An antibody Fv against an archaeal ferredoxin-type protein

We began with an antibody Fv, a heavy and a light variable domain, modelled against a 4Fe-4S ferredoxin-type domain-containing protein from Archaea. Every structure and outcome here was computed rather than measured, with the effect of each change inferred from how a structure prediction model rated the interface.

The target sequence: MQIYRLKINKNTCIGCNICVTSCPINFNQLKEMGYLTQENAVILVKNGMAYDIFTEGRTHNCDGCGVCVKFCPVSAIKLELLES

The starting design: VH: EVQLVESGGGLVQPGGSLRLSCAASGFTFSKHQMNWVRQAPGKGLEWVGEIDSEPNSYTTHYAESVKGRFTISRDDSKNSLYLQMNSLKTEDTAVYYCARFTYYYDPDGNTLVKDVPWGQGTTVTVSS VL: DIVMTQTPLSLSVTPGQPASISCKSSQSLDDYNGYTDLNWVLQKPGQSPQRLIYEVSNRFSGVPDRFSGSGSGTDFTLKISRVEAEDVGVYYCMQDSWLLTFGQGTKLEIK

In silico complex, binder last:
């Protein structure tokens, strides 16, 4: 089983939400549900800081696509694979 | 059977260059971030840098002490990690380890996670 | 860079007695996801380092249960409930929250 984590540089993140809206899984949930919560999102912003939704030992529903990494304007996001 | 084996260490003069290699086996090398860590004689551990896997576009990061002088690369087809060291200084004298710090995560909550052992290290001596 | 500060830097322990090592980070290692990227590493004499604990308190396979980790925020502790002769070495805390940094190390000796 592939386990992915997203790590956020707390010193450089500006809370812009670009990672939230660029994530394809988040986008599909927005289309279907009209909103994002900790129950349906991969990554959110809280108090000006991005964080991944980490449940059951993995980032929730993350498929490791790396779009959030590429689109972060301040390069504050890393994707890590944990071998399963 | 999981192994990391460093090589390429030796004696070099200040200002010289050296290329270290790390051969990986027993795991899917191409999927994992890899790291270089060094230890000067009688000193503690110091992170040197990292290279990410393909999903992160092979991004590298370096400790400030080596930035601009050291370059990390990888060849996923050869399961190999490299450290190119240029403009070497006496304070670069150390045993150099390659390491994988990513780990297996058991979704069933089992705490019996196996780690990847560090390699044996390769010694770099920078001396006149 | 996240600075990791260990205390004490040296520790002499009578076999069978407990030991405790403190590690403080220059910024919180907590995240809103509840994940805390704090590890403990042991280097026995003449050997390569080995990780003992990941995510504050989880032992890697093969690590004896006399080792336990705890803490949150900036303050972390490694405890050995009953020190054995084989526990001699240098203990490092290591954060991998953003990049990697090590503490200075704590040398454990048997008295």
């Amino acid at each position: 089983m592939q386990i992915y984590r997203l790590k956020i540089n707390k010193n450089t993140c500006i809370g812009c939400n670009i990672c939230v809206t660029s994530c394809p899984i988040n986008f599909n949930q927005l289309k279907e549900m009209g909103y994002l919560t900790q129950e349906n999102a991969v990554i959110l912003v809280k108090n000006g800081m991005a964080y991944d939704i980490f449940t059951e030992g993995r980032t929730h529903n993350c498929d490791g696509c790396g779009v959030c990494v590429k689109f972060c304007p301040v390069s504050a996001i890393k994707l890590e694979l944990l071998e399963s | 059977e999981v192994q990391l084996v460093e090589s390429g260490g030796g004696l070099v003069q200040p200002g010289g260059s050296l290329r270290l290699s790390c051969a990986a086996s027993g795991f899917t090398f191409s999927k994992h971030q890899m790291n270089w860590v060094r230890q000067a004689p009688g000193k503690g551990l110091e992170w040197v840098g990292e290279i990410d896997s393909e999903p992160n576009s092979y991004t590298t990061h370096y400790a400030e002490s080596v930035k601009g002088r050291f370059t990390i690369s990888r060849d996923d087809s050869k399961n190999s990690l490299y450290l190119q060291m240029n403009s070497l200084k006496t304070e670069d004298t150390a045993v150099y380890y390659c390491a994988r710090f990513t780990y297996y995560y058991d979704p069933d909550g089992n705490t019996l996670v196996k780690d990847v052992p560090w390699g044996q290290g390769t010694t770099v001596t920078v001396s006149s | 860079d996240i600075v990791m500060t260990q205390t004490p830097l040296s520790l002499s322990v009578t076999p069978g007695q407990p030991a405790s090592i403190s590690c403080k980070s220059s910024q919180s290692l907590d995240d809103y996801n509840g994940y805390t990227d704090l590890n403990w590493v042991l280097q026995k004499p003449g050997q390569s380092p080995q990780r003992l604990i990941y995510e504050v308190s989880n032992r890697f396979s093969g690590v004896p249960d006399r080792f336990s980790g705890s803490g949150s925020g900036t303050d972390f502790t490694l405890k050995i409930s009953r020190v054995e002769a084989e526990d001699v070495g240098v203990y490092y805390c290591m954060q991998d929250s953003w990049l990697l940094t090590f503490g200075q190390g704590t040398k454990l000796e048997i008295k």

Numbering runs sequentially along each chain and follows no antibody scheme. I'll label binder residues heavy or light, and all others belong to the target.

The heavy chain sat along the target's C-terminal strand and tail. Heavy E50 paired with target K78 and heavy R100 with target E83, while heavy N56 hydrogen bonded to the backbone of target L79. The light chain covered the N-terminal strand and the stretch from target K46 to F54. Light D37 and light D96 formed salt bridges with target R5 and K7, and light W98 lay across the two terminal strands.

Our first mutant, light Y35P in CDR-L1, was a poorer predicted binder than the starting design. The tyrosine had hydrogen bonded to target R5 and rested against R5 and F54. With proline, the model could not place the binder with confidence. Proline lacks the aromatic ring and hydroxyl and also constrains the backbone, so either lost contacts or a distorted loop could have been responsible.

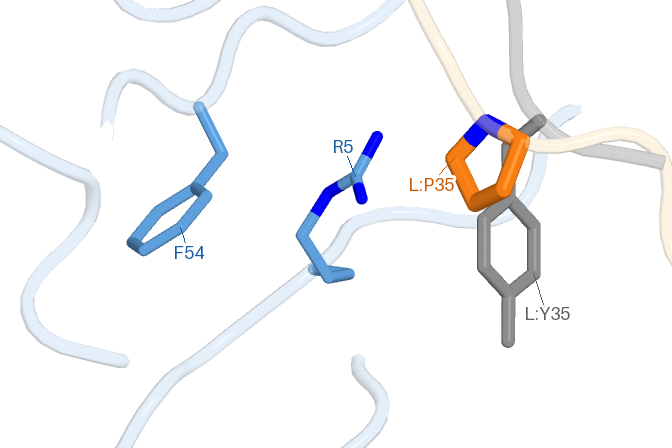
Light Y35P is shown with target R5 and F54, with the old side chain in gray, the new one in orange and target residues in blue. Throughout, dashed lines are the polar contacts of just the one model drawn; the text counts only contacts that most of the models share.

Light S97Q, in CDR-L3, left predicted affinity about the same. The serine had only grazed target K7, and the longer glutamine did no more than graze K7 and K10. Elsewhere, heavy R100 lost its salt bridge to target E83. The starting sequence remained the working design, the one on which each new change was made.

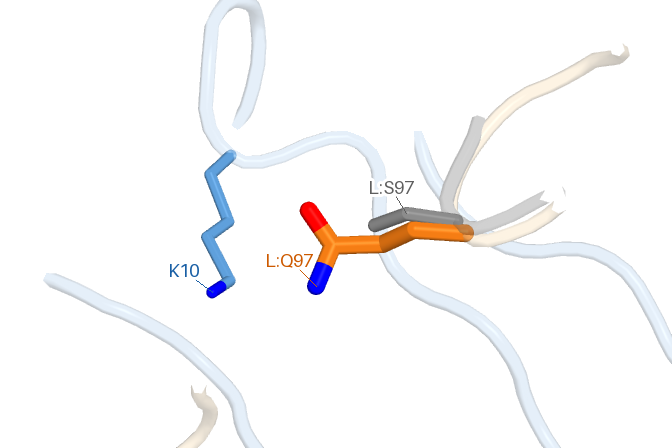
Light S97Q is shown with target K10.

With light W98E, predicted affinity decreased sharply. The tryptophan had spread over target I8 and N9 on one side and A76, I77 and K78 on the other. The glutamate mutant gave no reliable binding arrangement. An acid might seem suited to a site flanked by lysines, but it probably could not replace the broad, flat surface of the indole ring.

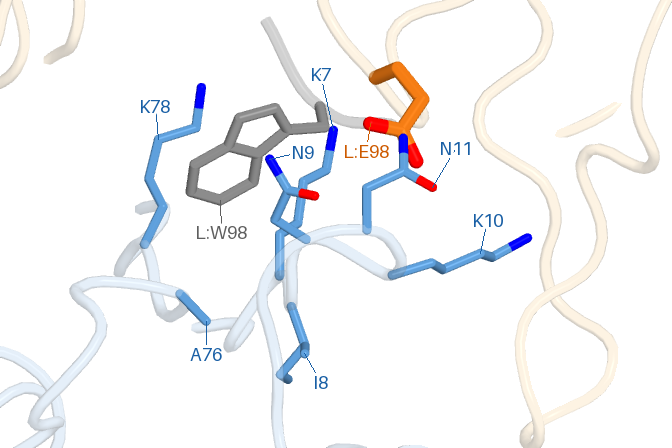
Light W98E is shown among target K7, I8, N9, K10, N11, A76 and K78.

Light Q27T, in CDR-L1, was computed to be roughly neutral, and the working design stayed as it was. The glutamine had hydrogen bonded to target N11, in a loop, whereas the shorter threonine made no consistent contact. That bond apparently contributed little, as often happens when water can serve equally well as a partner.

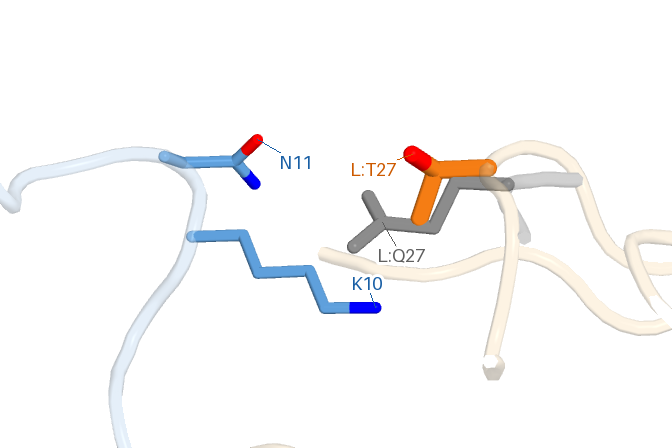
Light Q27T is shown with target K10 and N11.

Further along the same loop, light N33S increased predicted affinity and entered the working design. The asparagine had hydrogen bonded to target D52 and leaned on F54. Serine settled against D52 and bonded to both its side chain and its backbone. New contacts appeared between heavy P107 and target I3 and between light Y32 and target N47, while light Y35 lost its hydrogen bond to target R5. In this setting, the smaller polar residue may have let the loop fit more closely.

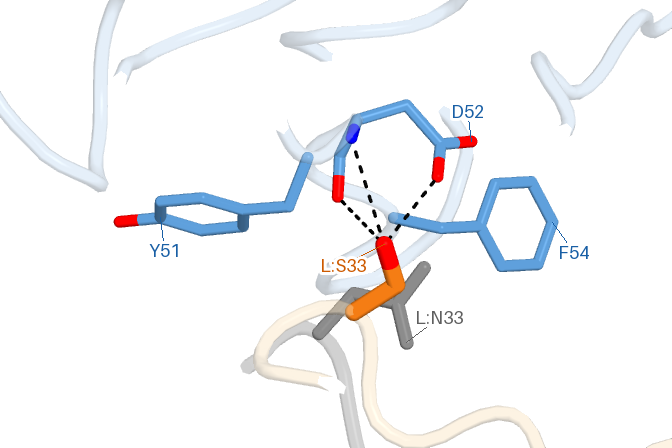
Light N33S is shown with target Y51, D52 and F54.

Heavy Y103H, in CDR-H3, gave a better predicted binder and was carried forward alongside light S33. The tyrosine had only brushed target L81, L82 and E83. Histidine lay against target E80, and its backbone hydrogen bonded to the backbone of E83. Heavy D52 gained a salt bridge to target K78, heavy T102 shifted from target E80 to E83, and heavy P107 left target I3. A bond between backbones needs no particular side chain, so the smaller ring probably helped by letting the loop settle beside the target's tail.

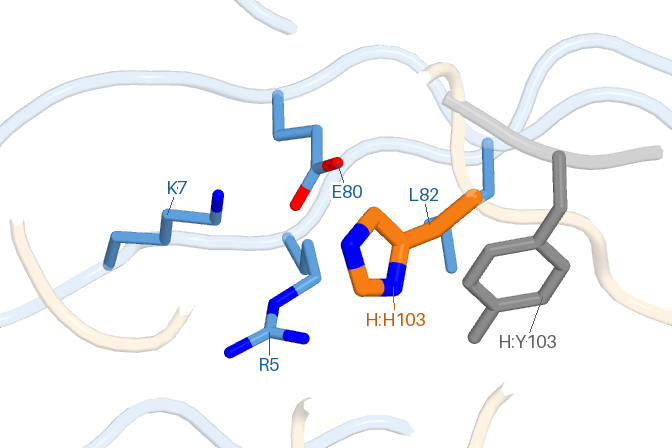
Heavy Y103H is shown with target R5, K7, E80 and L82.

Heavy N56L, in CDR-H2, was far less likely to bind, by the model, than this working design. The asparagine had rested on target K78 and L79 and hydrogen bonded to the L79 backbone. Leucine touched target Y4, L79, E80 and L81, but its side chain could not make that bond. The binder shifted, gaining some salt bridges but losing the one from heavy D52 to target K78, along with the hydrogen bond from heavy H32 to target E83. I infer that the amide helped hold the heavy chain in register along the strand.

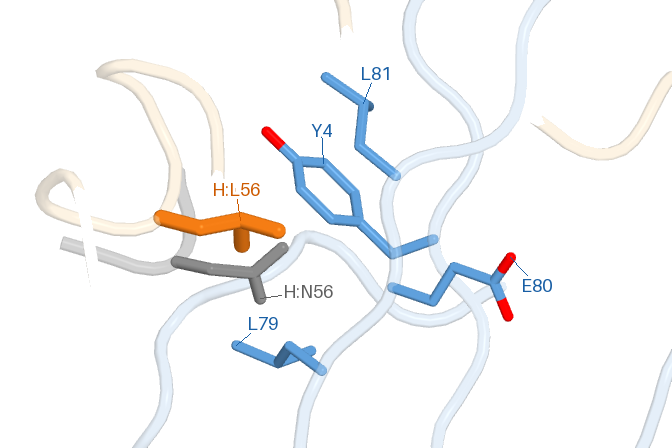
Heavy N56L is shown with target Y4, L79, E80 and L81, with the old binder laid onto the new pose.

Light Y35E was computed to be strongly unfavorable. In the working design, the tyrosine lay against target R5 and D52 and hydrogen bonded to D52. Glutamate contacted target R5 and F54 and formed a salt bridge with the arginine, but nearby light S33 lost both of its hydrogen bonds to target D52. Extra negative charge near that aspartate may have unsettled the loop. Together with the proline result, this suggested that the site favored the tyrosine itself.

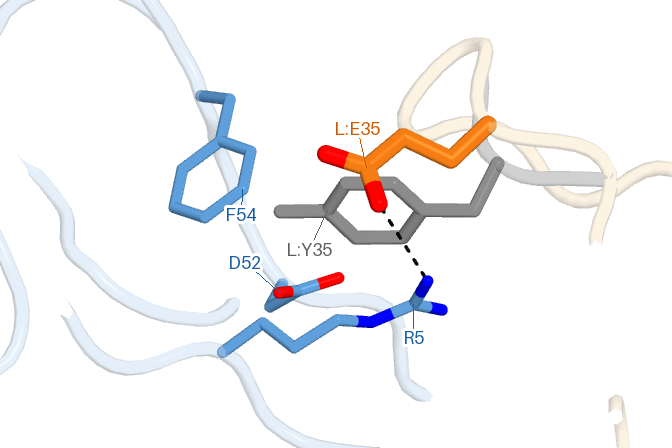
Light Y35E is shown with target R5, D52 and F54.

Predicted affinity was lower with heavy P55T. The proline had made only glancing contact with target G64, G66, V69 and L79. Threonine sat more firmly on L79, and heavy H103 gained a hydrogen bond to target E80, but light D96 lost its salt bridge to target K7. The local contacts did not explain the decline. Perhaps the proline's value lay in shaping CDR-H2.

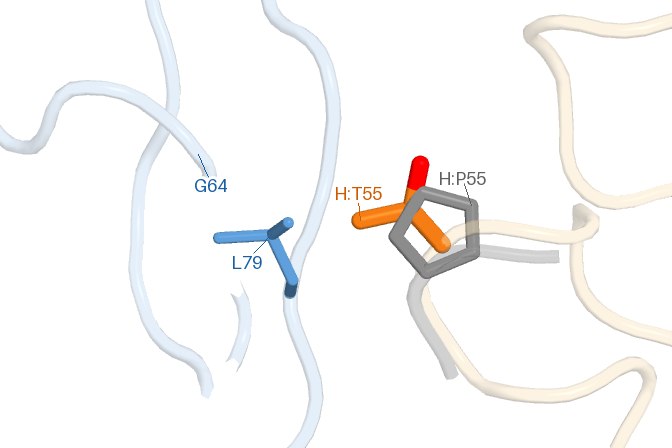
Heavy P55T is shown with target G64 and L79.

Heavy H32G, in CDR-H1, made a much poorer predicted binder. The histidine had pressed against target E83 and hydrogen bonded to it. Glycine, having no side chain, kept no lasting contact, and heavy H103 also came away from target E80. The change probably removed a hold on the target's tail and may have loosened the surrounding loops too.

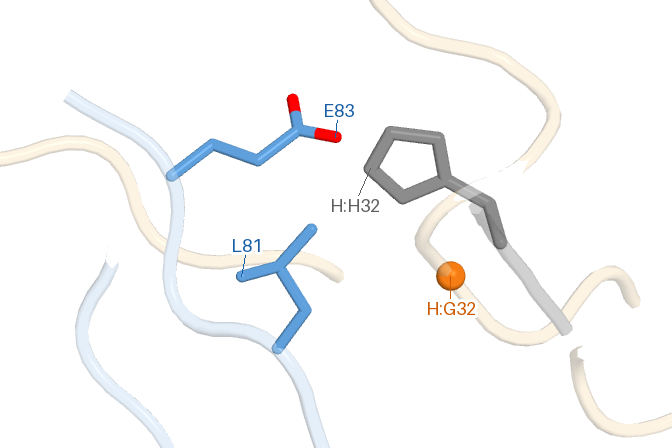
Heavy H32G is shown with target L81 and E83.

Heavy N56I decreased predicted affinity greatly. Isoleucine lay along target L79, E80 and L81 without the asparagine's hydrogen bond to the L79 backbone. As with leucine, heavy K31 left target L81 and heavy D52 lost its pairing with target K78. Two differently shaped hydrophobic residues had now fared alike, which strengthened the inference that this stretch of backbone needed a polar partner.

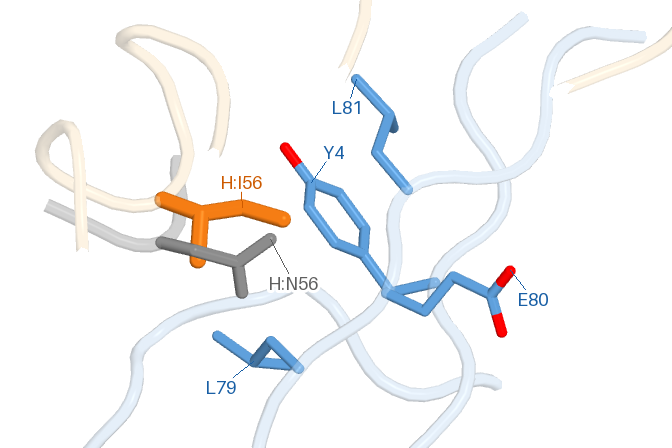
Heavy N56I is shown with target Y4, L79, E80 and L81, with the old binder superimposed on the new pose.

The light Y32W mutant was less likely to bind, by the model. Tyrosine had fitted against target K46, N47, M49 and Y51 and hydrogen bonded to N47. Tryptophan stayed on the same patch but lost that bond and the contact with M49. The larger ring thus covered no new ground, and tyrosine's shape and hydroxyl seemed the closer match.

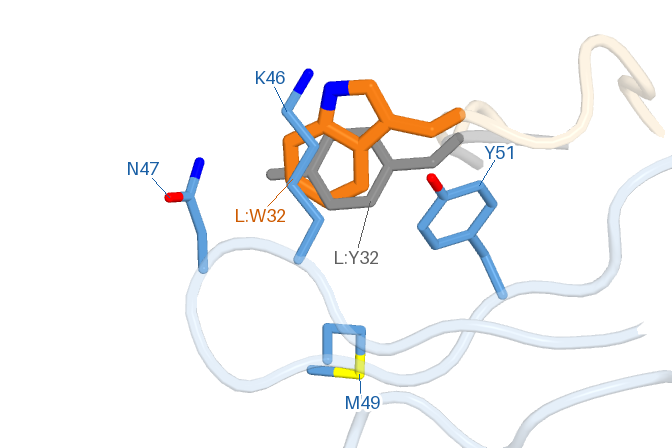
Light Y32W is shown with target K46, N47, M49 and Y51.

For light W98D, predicted affinity was far lower. Where tryptophan had covered target K7 through N9 and A76 through K78, aspartate only skimmed N9 and N11. Light Y32 and light S33 lost some packing as well, and new polar contacts elsewhere did not compensate. The two acidic replacements pointed the same way: this position probably depended on a large ring spanning both strands.

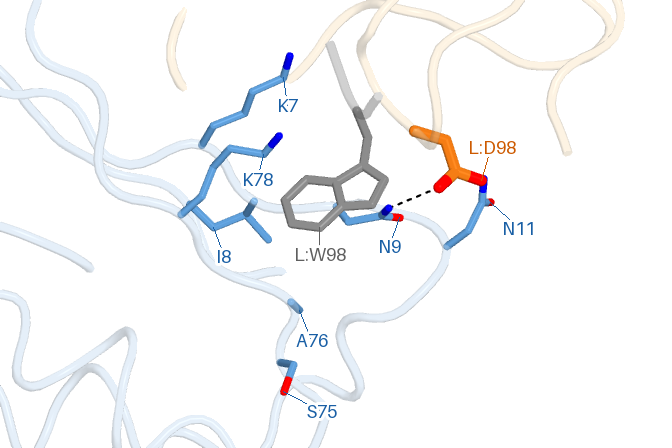
Light W98D is shown among target K7, I8, N9, N11, S75, A76 and K78.

Next door, light S97W was computed to be highly unfavorable. Unlike the serine, which scarcely reached target K7, tryptophan lay against R5 and K7 and hydrogen bonded to the backbone of I8. However, light D37 ended up near target E80, a like charge, and light S33 lost its packing and backbone bond with target D52. Since glutamine had been tolerated here in the starting design, the trouble was plausibly the rigid bulk of the ring displacing its neighbors.

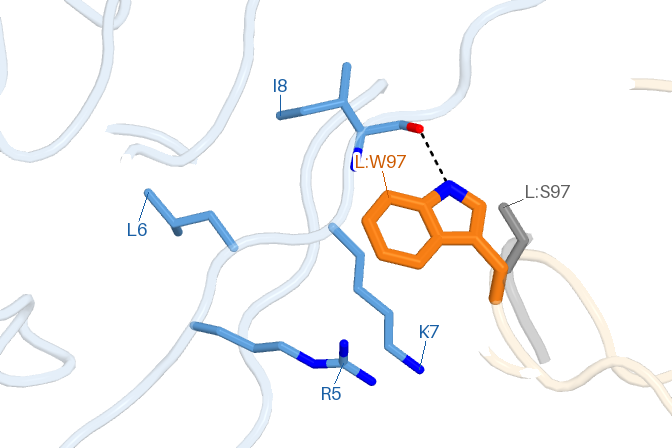
Light S97W is shown with target R5, L6, K7 and I8.

Light S33N, which restored the original asparagine, increased predicted affinity and was taken into the working design. Like serine, asparagine rested on target D52 and hydrogen bonded to it, but it traded the bond to the D52 backbone for one to the backbone of target L6, which it had not made at the start. Light D31 also gained a salt bridge to target K10, and light Y35 reached target L82. How could a change and its reversal both be favored? Heavy H103 had arrived in between and may have altered how the light chain sat, although variation between predictions could also have contributed.

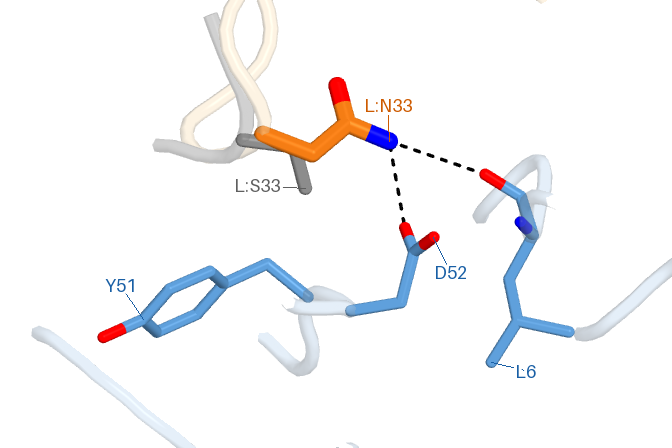
Light S33N is shown with target L6, Y51 and D52.

Heavy D52L, in CDR-H2, was a poorer predicted binder. Leucine still touched target K78 but could not form the aspartate's salt bridge. Heavy Q33 and heavy T102 picked up contacts with target E80, while heavy H103 lost its hold on E80 and its backbone bond to E83. The charge pair probably helped position the heavy chain as a whole.

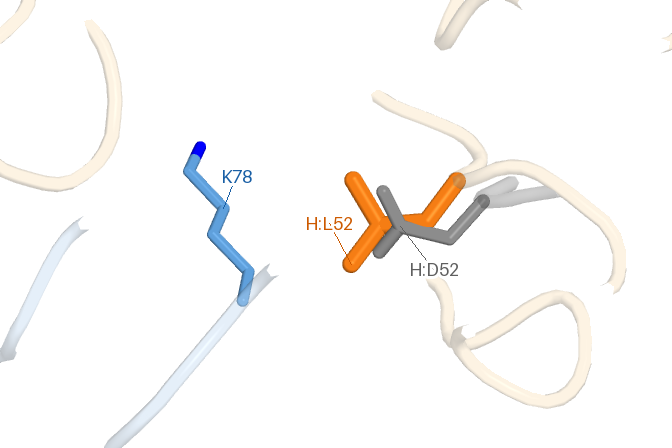
Heavy D52L is shown with target K78.

The best design overall was therefore the one with heavy H103 and the restored light N33. It was a far better predicted binder than the starting design, and its interface was modelled with confidence. Because the two light chain changes cancelled, heavy Y103H was its only difference from the start.

The final design: VH: EVQLVESGGGLVQPGGSLRLSCAASGFTFSKHQMNWVRQAPGKGLEWVGEIDSEPNSYTTHYAESVKGRFTISRDDSKNSLYLQMNSLKTEDTAVYYCARFTHYYDPDGNTLVKDVPWGQGTTVTVSS VL: DIVMTQTPLSLSVTPGQPASISCKSSQSLDDYNGYTDLNWVLQKPGQSPQRLIYEVSNRFSGVPDRFSGSGSGTDFTLKISRVEAEDVGVYYCMQDSWLLTFGQGTKLEIK

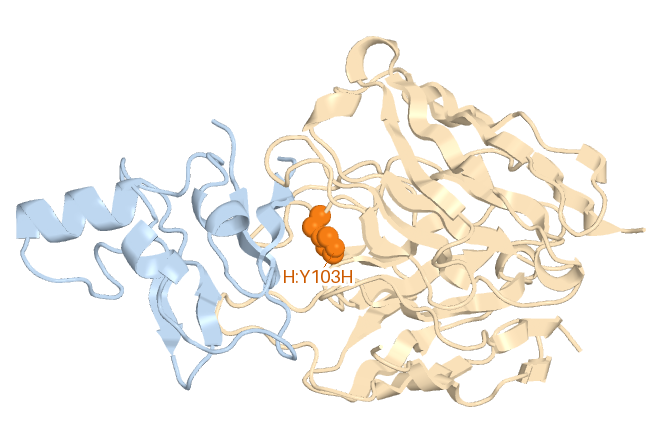
The final complex is shown with the target in pale blue, the binder in pale orange and the side chain changed by heavy Y103H as orange spheres.

So what did this target want from a binder? Along its C-terminal strand and tail, the predictions favored well-placed polar groups: histidine over tyrosine at heavy 103, histidine at heavy 32 for target E83, asparagine at heavy 56 for the backbone of target L79, and aspartate at heavy 52 for target K78. Proline was preferred to threonine at heavy 55. On the light chain, they favored tryptophan at 98 across the two strands, tyrosines at 32 and 35, and a small hydrogen-bonding residue at 33 facing target D52, with asparagine preferred once heavy H103 was present. Light D31, D37 and D96 met target K10, R5 and K7, though those pairings were never tested directly. Light 27 tolerated threonine, and light 97 tolerated glutamine.

The predictions argued against acids in place of light W98 or Y35, hydrophobic replacements for heavy N56 or D52, proline at light 35, glycine at heavy 32, and tryptophan at light 32 or 97. They favored keeping the aromatic surfaces and the bonds to the target's backbone over adding a local contact that disturbed the rest of the interface.